# Design review: a nanobody against a TusA family protein

The target is a TusA family sulfurtransferase from Hyphomicrobiales: MKNNRTDFAETASEIDLRGLRCPMPVLRTQKYLKTLRAGDRLAVLADDPLAAIDIANLCREEGHLLIESRSRGEETGFLIEVGKDS

The starting binder is a 124-residue nanobody (VHH): QVQLVESGGSLVQPGGSLRLSCAASGRTSSPWVVGWFRQAPGKEREFVAAIIGSRGITNYADSAKGRFTLSRDNTKNTVYLQMNSLKPDDTAVYYCAATNKLGDVDIEENYKYWGQGTQVTVSS

Predicted starting complex, target first:
């Protein structure tokens, strides 16, 4: 039975980018996606309101799948699956 | 939960080589980052090297660059630290550690799981 935790981190690697402002969350996300193989997952935590737009654009441009985003107050978590062509 | 067991620590002469192993076991997914730290007598624990992500990108402390090499055998879930050209200053207990956090791999507080350590002594 899974415990009541709902964050993405149990099934993916993660980075915590809270406190960073555009463009740093997307640049760091791009950097760490490059350490992963196709099919691996990365959870990103950010609190910059522009992060959602920037990360969605990154995933589209580089062929990653943005599986889910969850907002909790001013924080947003992003679950990304690395695409085959990255 | 992930359990880490270091092995391979020994007494060696200056200029010698050792290979340390960090074997991971547990019921969850393999760790995304495995790092090596060391603590010499009377000193704070310091970062040595880390292997990052499924692609295995390596990051070395300045004191390790050019002498130490990390590698990973995914079939054995084991990370190896090859240490060459050993110096007396490398004498320490070496710890492996693991985390699923990809950033700031030289920050020991980011590591969730720790081994018990293996002693490396470099002396004539």
């Amino acid at each position: 039975m899974k415990n009541n935790r709902t964050d993405f981190a149990e099934t993916a690697s993660e980075i915590d980018l809270r406190g960073l402002r555009c463009p740093m969350p997307v640049l760091r996300t791009q950097k760490y996606l490059k350490t992963l193989r196709a099919g691996d997952r990365l959870a990103v935590l950010a609190d910059d309101p522009l992060a959602a737009i920037d990360i969605a654009n990154l995933c589209r441009e580089e062929g990653h799948l943005l599986i889910e985003s969850r907002s909790r107050g001013e924080e947003t978590g992003f679950l990304i699956e690395v695409g085959k062509d990255s | 939960q992930v359990q880490l067991v270091e092995s391979g620590g020994s007494l060696v002469q200056p200029g010698g080589s050792l290979r340390l192993s960090c074997a991971a076991s547990g019921r969850t997914s393999s760790p995304w980052v495995v790092g090596w730290f060391r603590q010499a007598p009377g000193k704070e624990r310091e970062f040595v090297a880390a292997i990052i992500g499924s692609r295995g990108i390596t990051n070395y402390a300045d004191s390790a660059k050019g002498r130490f090499t990390l590698s990973r055998d995914n079939t054995k879930n084991t990370v190896y630290l090859q240490m060459n050209s050993l110096k007396p200053d490398d004498t320490a207990v070496y710890y492996c550690a693991a985390t699923n956090k990809l950033g700031d791999v030289d920050i020991e507080e980011n590591y969730k799981y720790w081994g018990q350590g293996t002693q490396v002594t470099v002396s004539s």

The site spans a target strand (S13 to D16), helical residues Y32 and T35, the following loop (L36, R37) and nearby D40. The binder's CDR3 runs along the strand, CDR2 meets the helix end and loop, and W32 of CDR1 rests against target A12, S13, L36 and D40.

All structures and binding outcomes here come from computation, not experiment. Numbering is sequential along each chain, with no antibody scheme applied. Every substitution is in the binder, and each trial is compared with its parent, the best design up to that point.

## 1. I52→V/S54→N

In CDR2, I52 packs against target T35, while S54 hydrogen-bonds with target T35, R37 and D40. Predicted affinity declines from the parent's, and both substitutions are dropped.

The variant has no reliable pose. Valine shortens a nonpolar contact and asparagine may crowd serine's polar niche, but their effects cannot be separated.

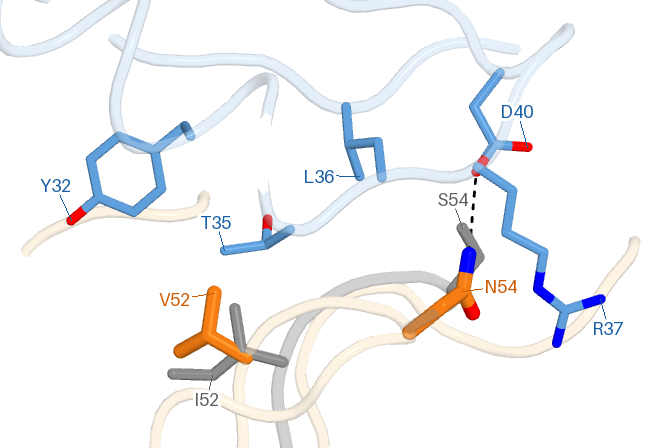
I52→V/S54→N near target T35, R37 and D40, with old side chains in gray, new ones in orange and target residues in blue. Here and below, any dashes link polar atoms that lie close in one sampled model; the discussion ignores those that don't recur across predictions.

## 2. S54→W

The small S54 sits against the target loop, bonding to the R37 backbone and to D40. This variant is predicted to bind much worse, so serine stays.

Again no pose is dependable. Tryptophan removes the hydroxyl and probably needs more room than the loop offers.

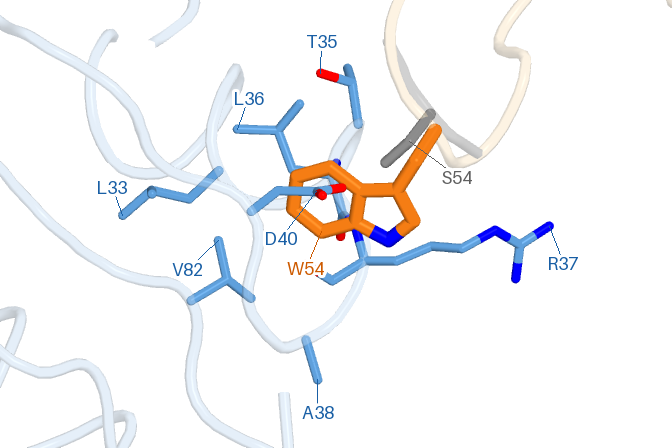
S54→W laid onto the earlier design's pose, near target T35, L36, R37 and D40.

## 3. K101→R

K101 in CDR3 lies against target E14. Predicted affinity improves, and R101 is carried forward.

Arginine only grazes target E14 and D16, and binder N100 loses its hydrogen bond to the E14 side chain. Its broadly spread charge may suit this acidic edge, but the contacts do not explain the gain.

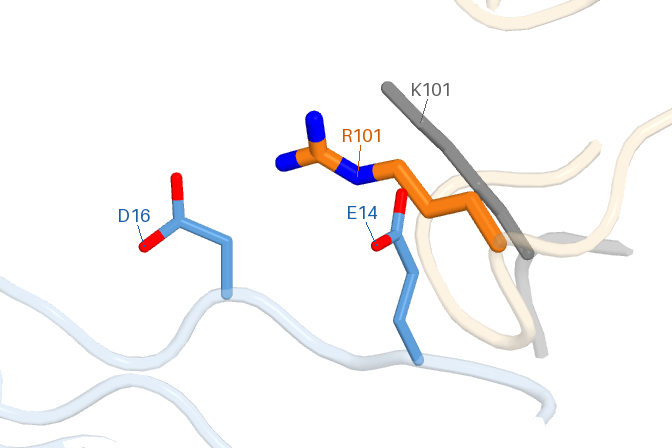
K101→R beside target E14 and D16.

## 4. P31→R/G53→D

P31 in CDR1 has no consistent contact, and G53 in CDR2 brushes target T35 and L36. Modelled affinity is far lower than the parent's, and neither substitution is kept.

R31 forms a salt bridge with target D40 but approaches the positive R37, while D53 merely skims T35. Binder K112 pairs with target E14, yet binder W32 loses its packing on A12, S13 and L36. That loss may outweigh the new charge pairs, though neither substitution can be singled out.

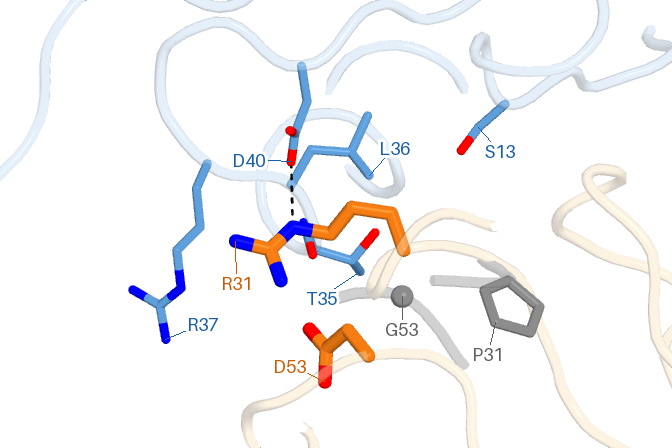
P31→R/G53→D near target T35, R37 and D40, with the old binder laid onto the new pose.

## 5. I57→T

I57 in CDR2 packs against target T35. The substitution brings a decline in predicted affinity and is discarded.

Threonine hardly reaches T35. It keeps isoleucine's branching but is shorter and more polar, which likely weakens the packing.

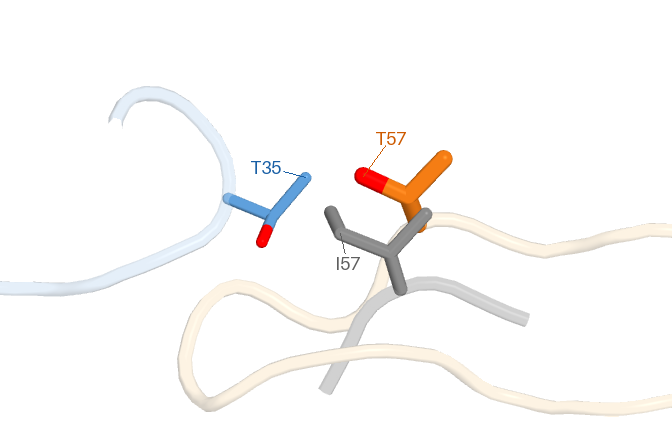
I57→T beside target T35.

## 6. L102→D

L102 in CDR3 nestles among target S13, Y32 and L36, and its backbone bonds with that of E14. The variant is expected to bind far worse, so leucine remains.

No trustworthy pose emerges. Burying a carboxylate in this largely nonpolar hollow, near acidic strand residues, is probably costly.

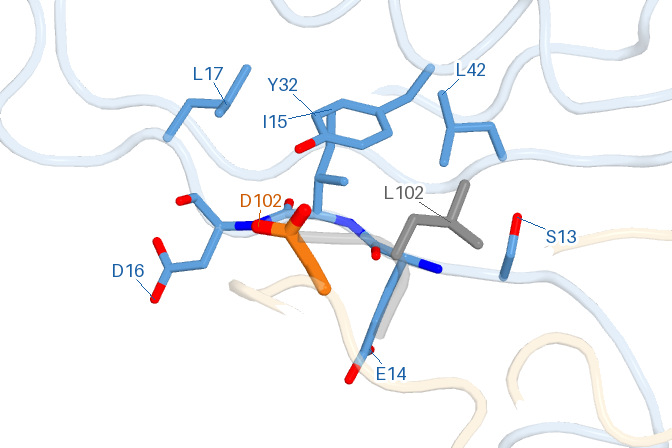
L102→D laid onto the earlier design's pose, near target S13, E14, I15 and Y32.

## 7. I57→S

This trial returns to I57 and its contact with target T35. Predicted affinity is greatly diminished, and the parent stands.

Serine scarcely meets T35 and the pose moves: binder P31 settles on target D40, while binder W32 leaves A12, S13 and L36. Serine fares worse than threonine, suggesting that nonpolar bulk here helps hold the binder in place.

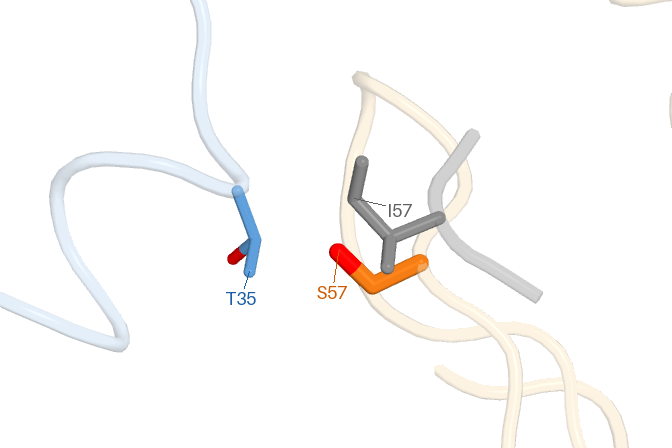
I57→S beside target T35.

## 8. G103→M

G103 in CDR3 makes only glancing contact with target I15 and Y32. The variant has higher predicted affinity and becomes the parent.

Methionine packs against target I15, L17 and Y32. Its flexible side chain likely covers surface that glycine leaves bare.

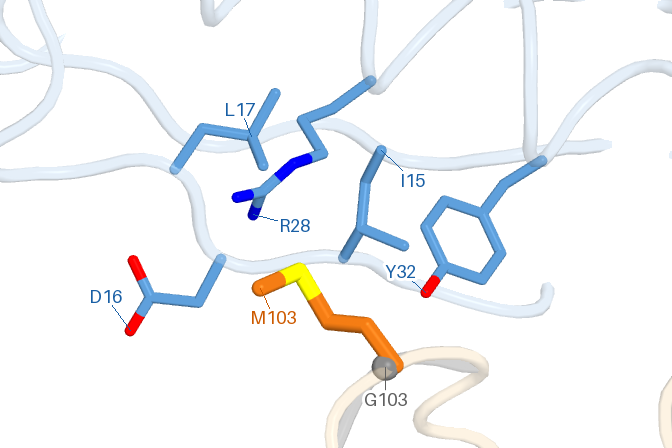
G103→M near target I15, L17 and Y32.

## 9. N100→R

N100 in CDR3 hydrogen-bonds to the backbones of target A12 and E14 and packs on E14. Predicted affinity improves on the parent's, and R100 is adopted.

Arginine preserves those contacts, adds a salt bridge with E14 and reaches E10. Binder I52 also regains its packing on target T35. A long, positive side chain plausibly complements this acidic patch.

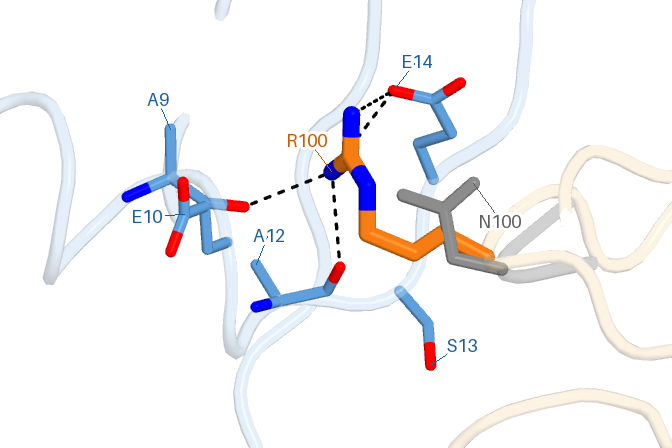
N100→R near target E10, A12 and E14.

## 10. L102→M

L102 still contacts target S13, Y32 and L36, with its backbone paired to E14. The methionine variant is predicted to bind much worse and is set aside.

M102 keeps these contacts and adds I15, but CDR2 loosens: I52 comes off target T35, and S54 loses a backbone hydrogen bond to target R37. Leucine's branched shape may seat the whole binder better, so hydrophobicity alone seems insufficient.

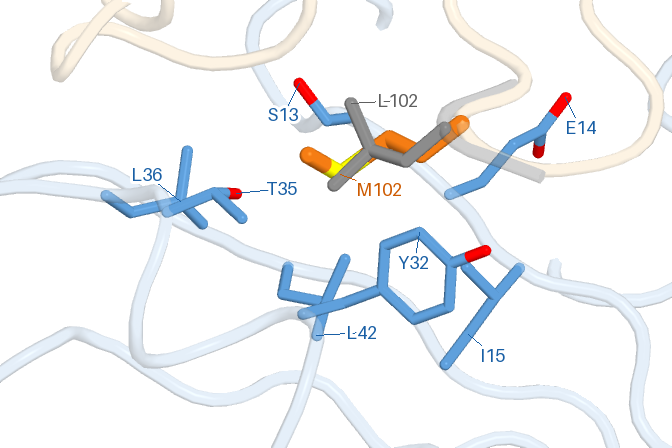
L102→M among target S13, I15, Y32 and L36.

## 11. I52→R/L102→I

I52 rests on target T35, and L102 occupies the hollow at target S13, Y32 and L36. Predicted affinity falls sharply, and both original residues stay.

The pose is too uncertain to interpret. Arginine brings bulk and charge to a packing contact, while isoleucine branches closer to the backbone than leucine. Either could be responsible.

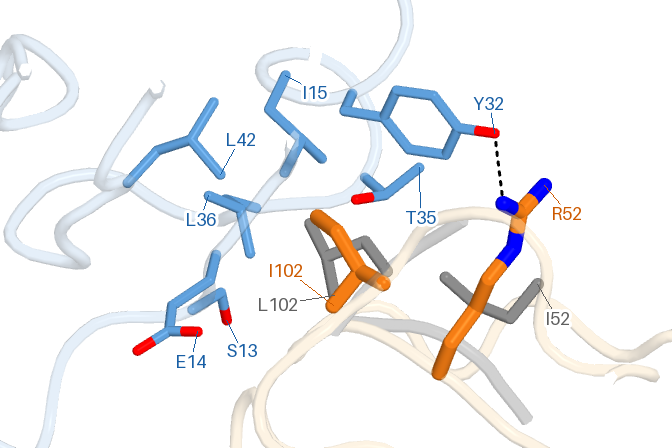
I52→R/L102→I near target S13, Y32, T35 and L36.

## 12. M103→N

M103 covers target I15, L17 and Y32. Modelled affinity is similar to the parent's, which keeps its methionine.

Asparagine retains I15 and Y32, gives up L17 and hydrogen-bonds to the backbone of target D16. Binder R101 gains packing and a salt bridge with D16. These polar contacts appear to offset the lost packing.

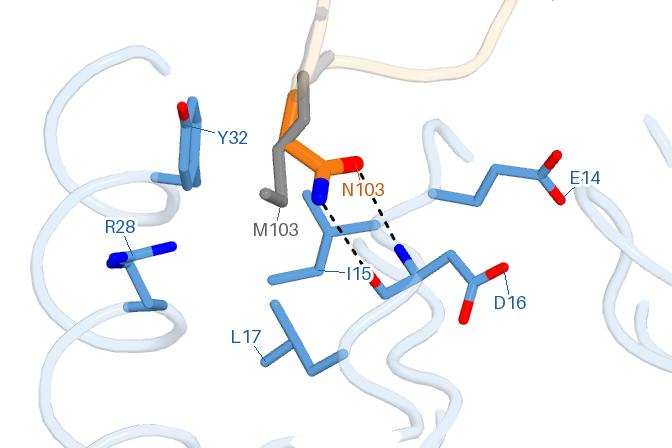
M103→N near target I15, D16, L17 and Y32.

## 13. R27→N

R27 in CDR1 lightly touches target T11. The substitution lowers predicted affinity and is not kept.

Asparagine only brushes target E10, and binder R55 no longer lies near target R37. These small changes explain little, but removing a positive charge near target D7 and E10 may weaken electrostatic attraction.

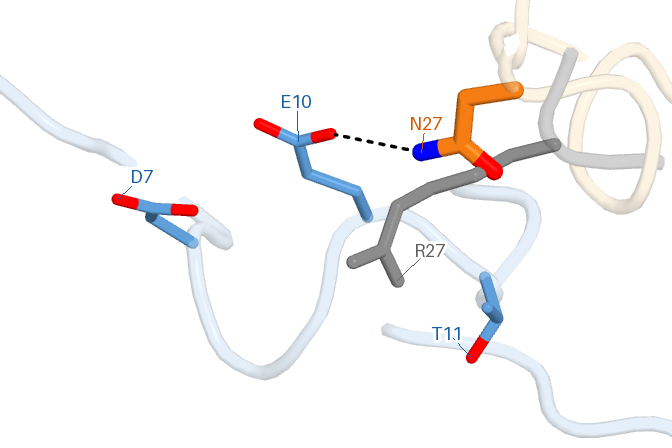
R27→N near target D7, E10 and T11.

## 14. R100→Y

R100 forms a salt bridge with target E14, packs on E10 and bonds to the A12 and E14 backbones. The variant is expected to bind far worse, so arginine stays.

No convincing pose is found. Tyrosine forfeits the charge, but neutral asparagine supported a pose here, so the rigid ring probably fits poorly too.

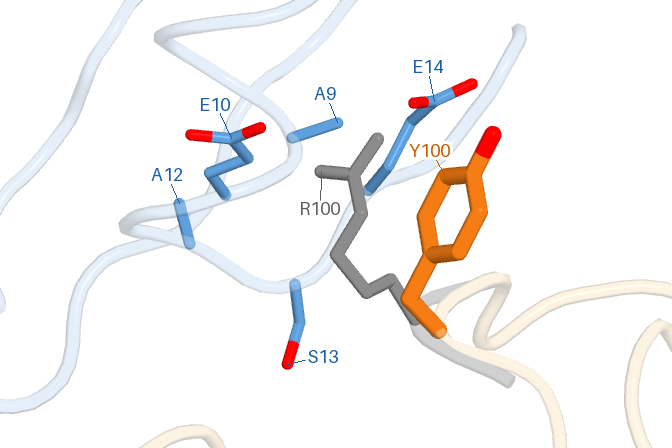
R100→Y near target E10, A12 and E14.

## 15. P31→A/V105→P

In the current parent, P31 packs on target D40 and its backbone bonds to S13, while V105 in CDR3 has no lasting target contact. Predicted affinity improves, and both substitutions are carried forward.

A31 keeps proline's contacts, and P105 stays off the target. Binder L102 trades target L36 for I15, and binder I52 leaves T35. The contacts give no clear explanation. Freeing CDR1 or stiffening CDR3 could help, but neither substitution is tested alone.

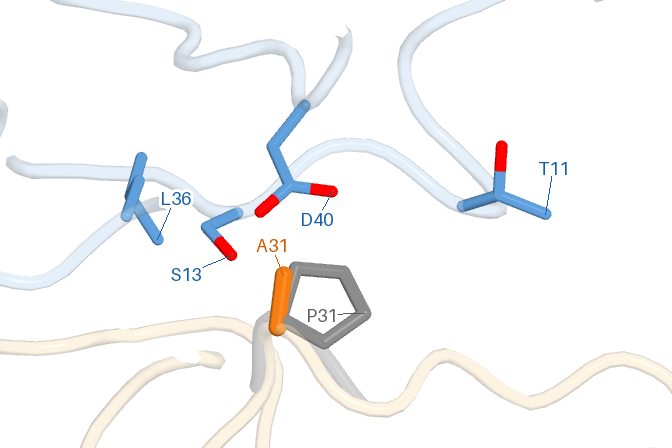
P31→A near target S13 and D40.

## 16. R101→F/M103→Y

R101 lies against target E14, and M103 against target I15, L17 and Y32. Predicted affinity is much lower than the parent's, and the pair is dropped.

F101 packs on target N4 and E14. Y103 hydrogen-bonds to N4 and contacts I15, D16 and Y32, but misses L17. Binder L102 swaps I15 for L36, and binder I52 returns to T35. Lost positive charge or aromatic bulk may be the cost, though the trial cannot distinguish them.

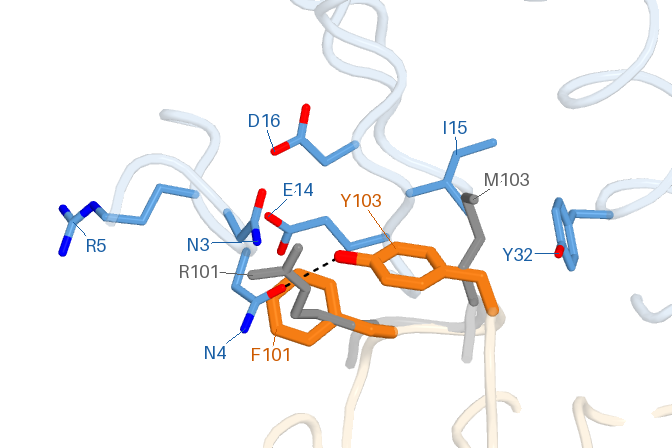
R101→F/M103→Y near target N4, E14, I15, D16 and Y32.

## 17. L102→A

L102 now packs against target S13, I15 and Y32, with its backbone bonded to E14. Predicted affinity declines steeply, and leucine is retained.

Alanine keeps the backbone bond and Y32 but loses S13 and I15. It probably leaves the hollow underfilled, which a new hydrogen bond from binder R55 to the target S86 backbone does not make up for.

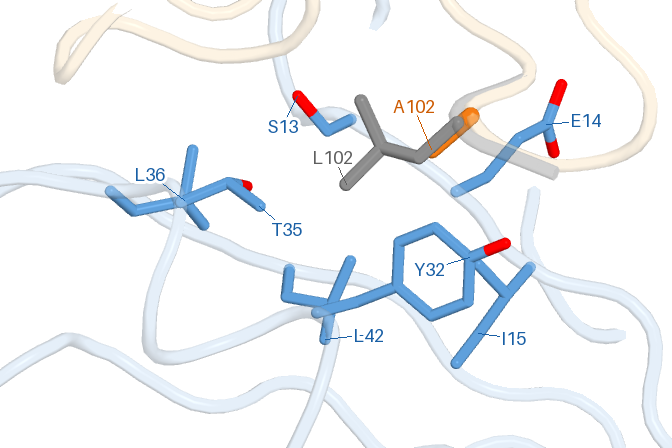
L102→A among target S13, E14, I15 and Y32.

## The resulting design

The best design overall comes from trial 15: QVQLVESGGSLVQPGGSLRLSCAASGRTSSAWVVGWFRQAPGKEREFVAAIIGSRGITNYADSAKGRFTLSRDNTKNTVYLQMNSLKPDDTAVYYCAATRRLMDPDIEENYKYWGQGTQVTVSS

It carries P31→A/N100→R/K101→R/G103→M/V105→P. It is predicted to bind far better than the starting nanobody, and its interface is modelled with confidence.

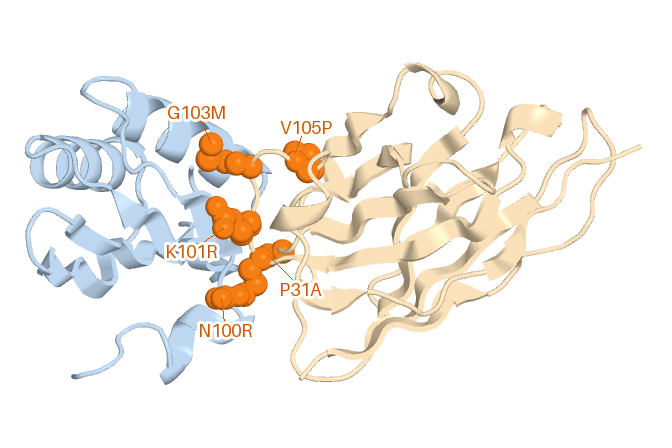
The final complex, with the target in pale blue, the binder in pale orange and side chains that differ from the start as orange spheres.

## What this target wants

The predictions favor a CDR3 whose backbone pairs with target E14 at binder positions 100 and 102. Leucine at 102 fits against target S13, I15 and Y32, where alanine, aspartate and even methionine fare much worse. Position 103 benefits from a side chain that reaches target I15 and Y32, with methionine and asparagine about equal.

The acidic edge favors arginine at binder positions 27, 100 and 101. In the final model, R27 forms a salt bridge with target E10, R100 forms one with E14, and R101 packs against E14.

In CDR2, the predictions favor a small serine at 54 for hydrogen bonding with target T35, R37 and D40, and nonpolar isoleucine at 57 against T35. Binder R55 grips target T35 and L36, and binder W32 ends up on T11, though neither is varied. A31 and P105 are supported only as a pair.

The modelled results argue against tryptophan at 54, small polar residues at 57, tyrosine at 100 and paired aromatics at 101 and 103. They also caution against valuing a new salt bridge or packing contact that comes with losses elsewhere in the interface.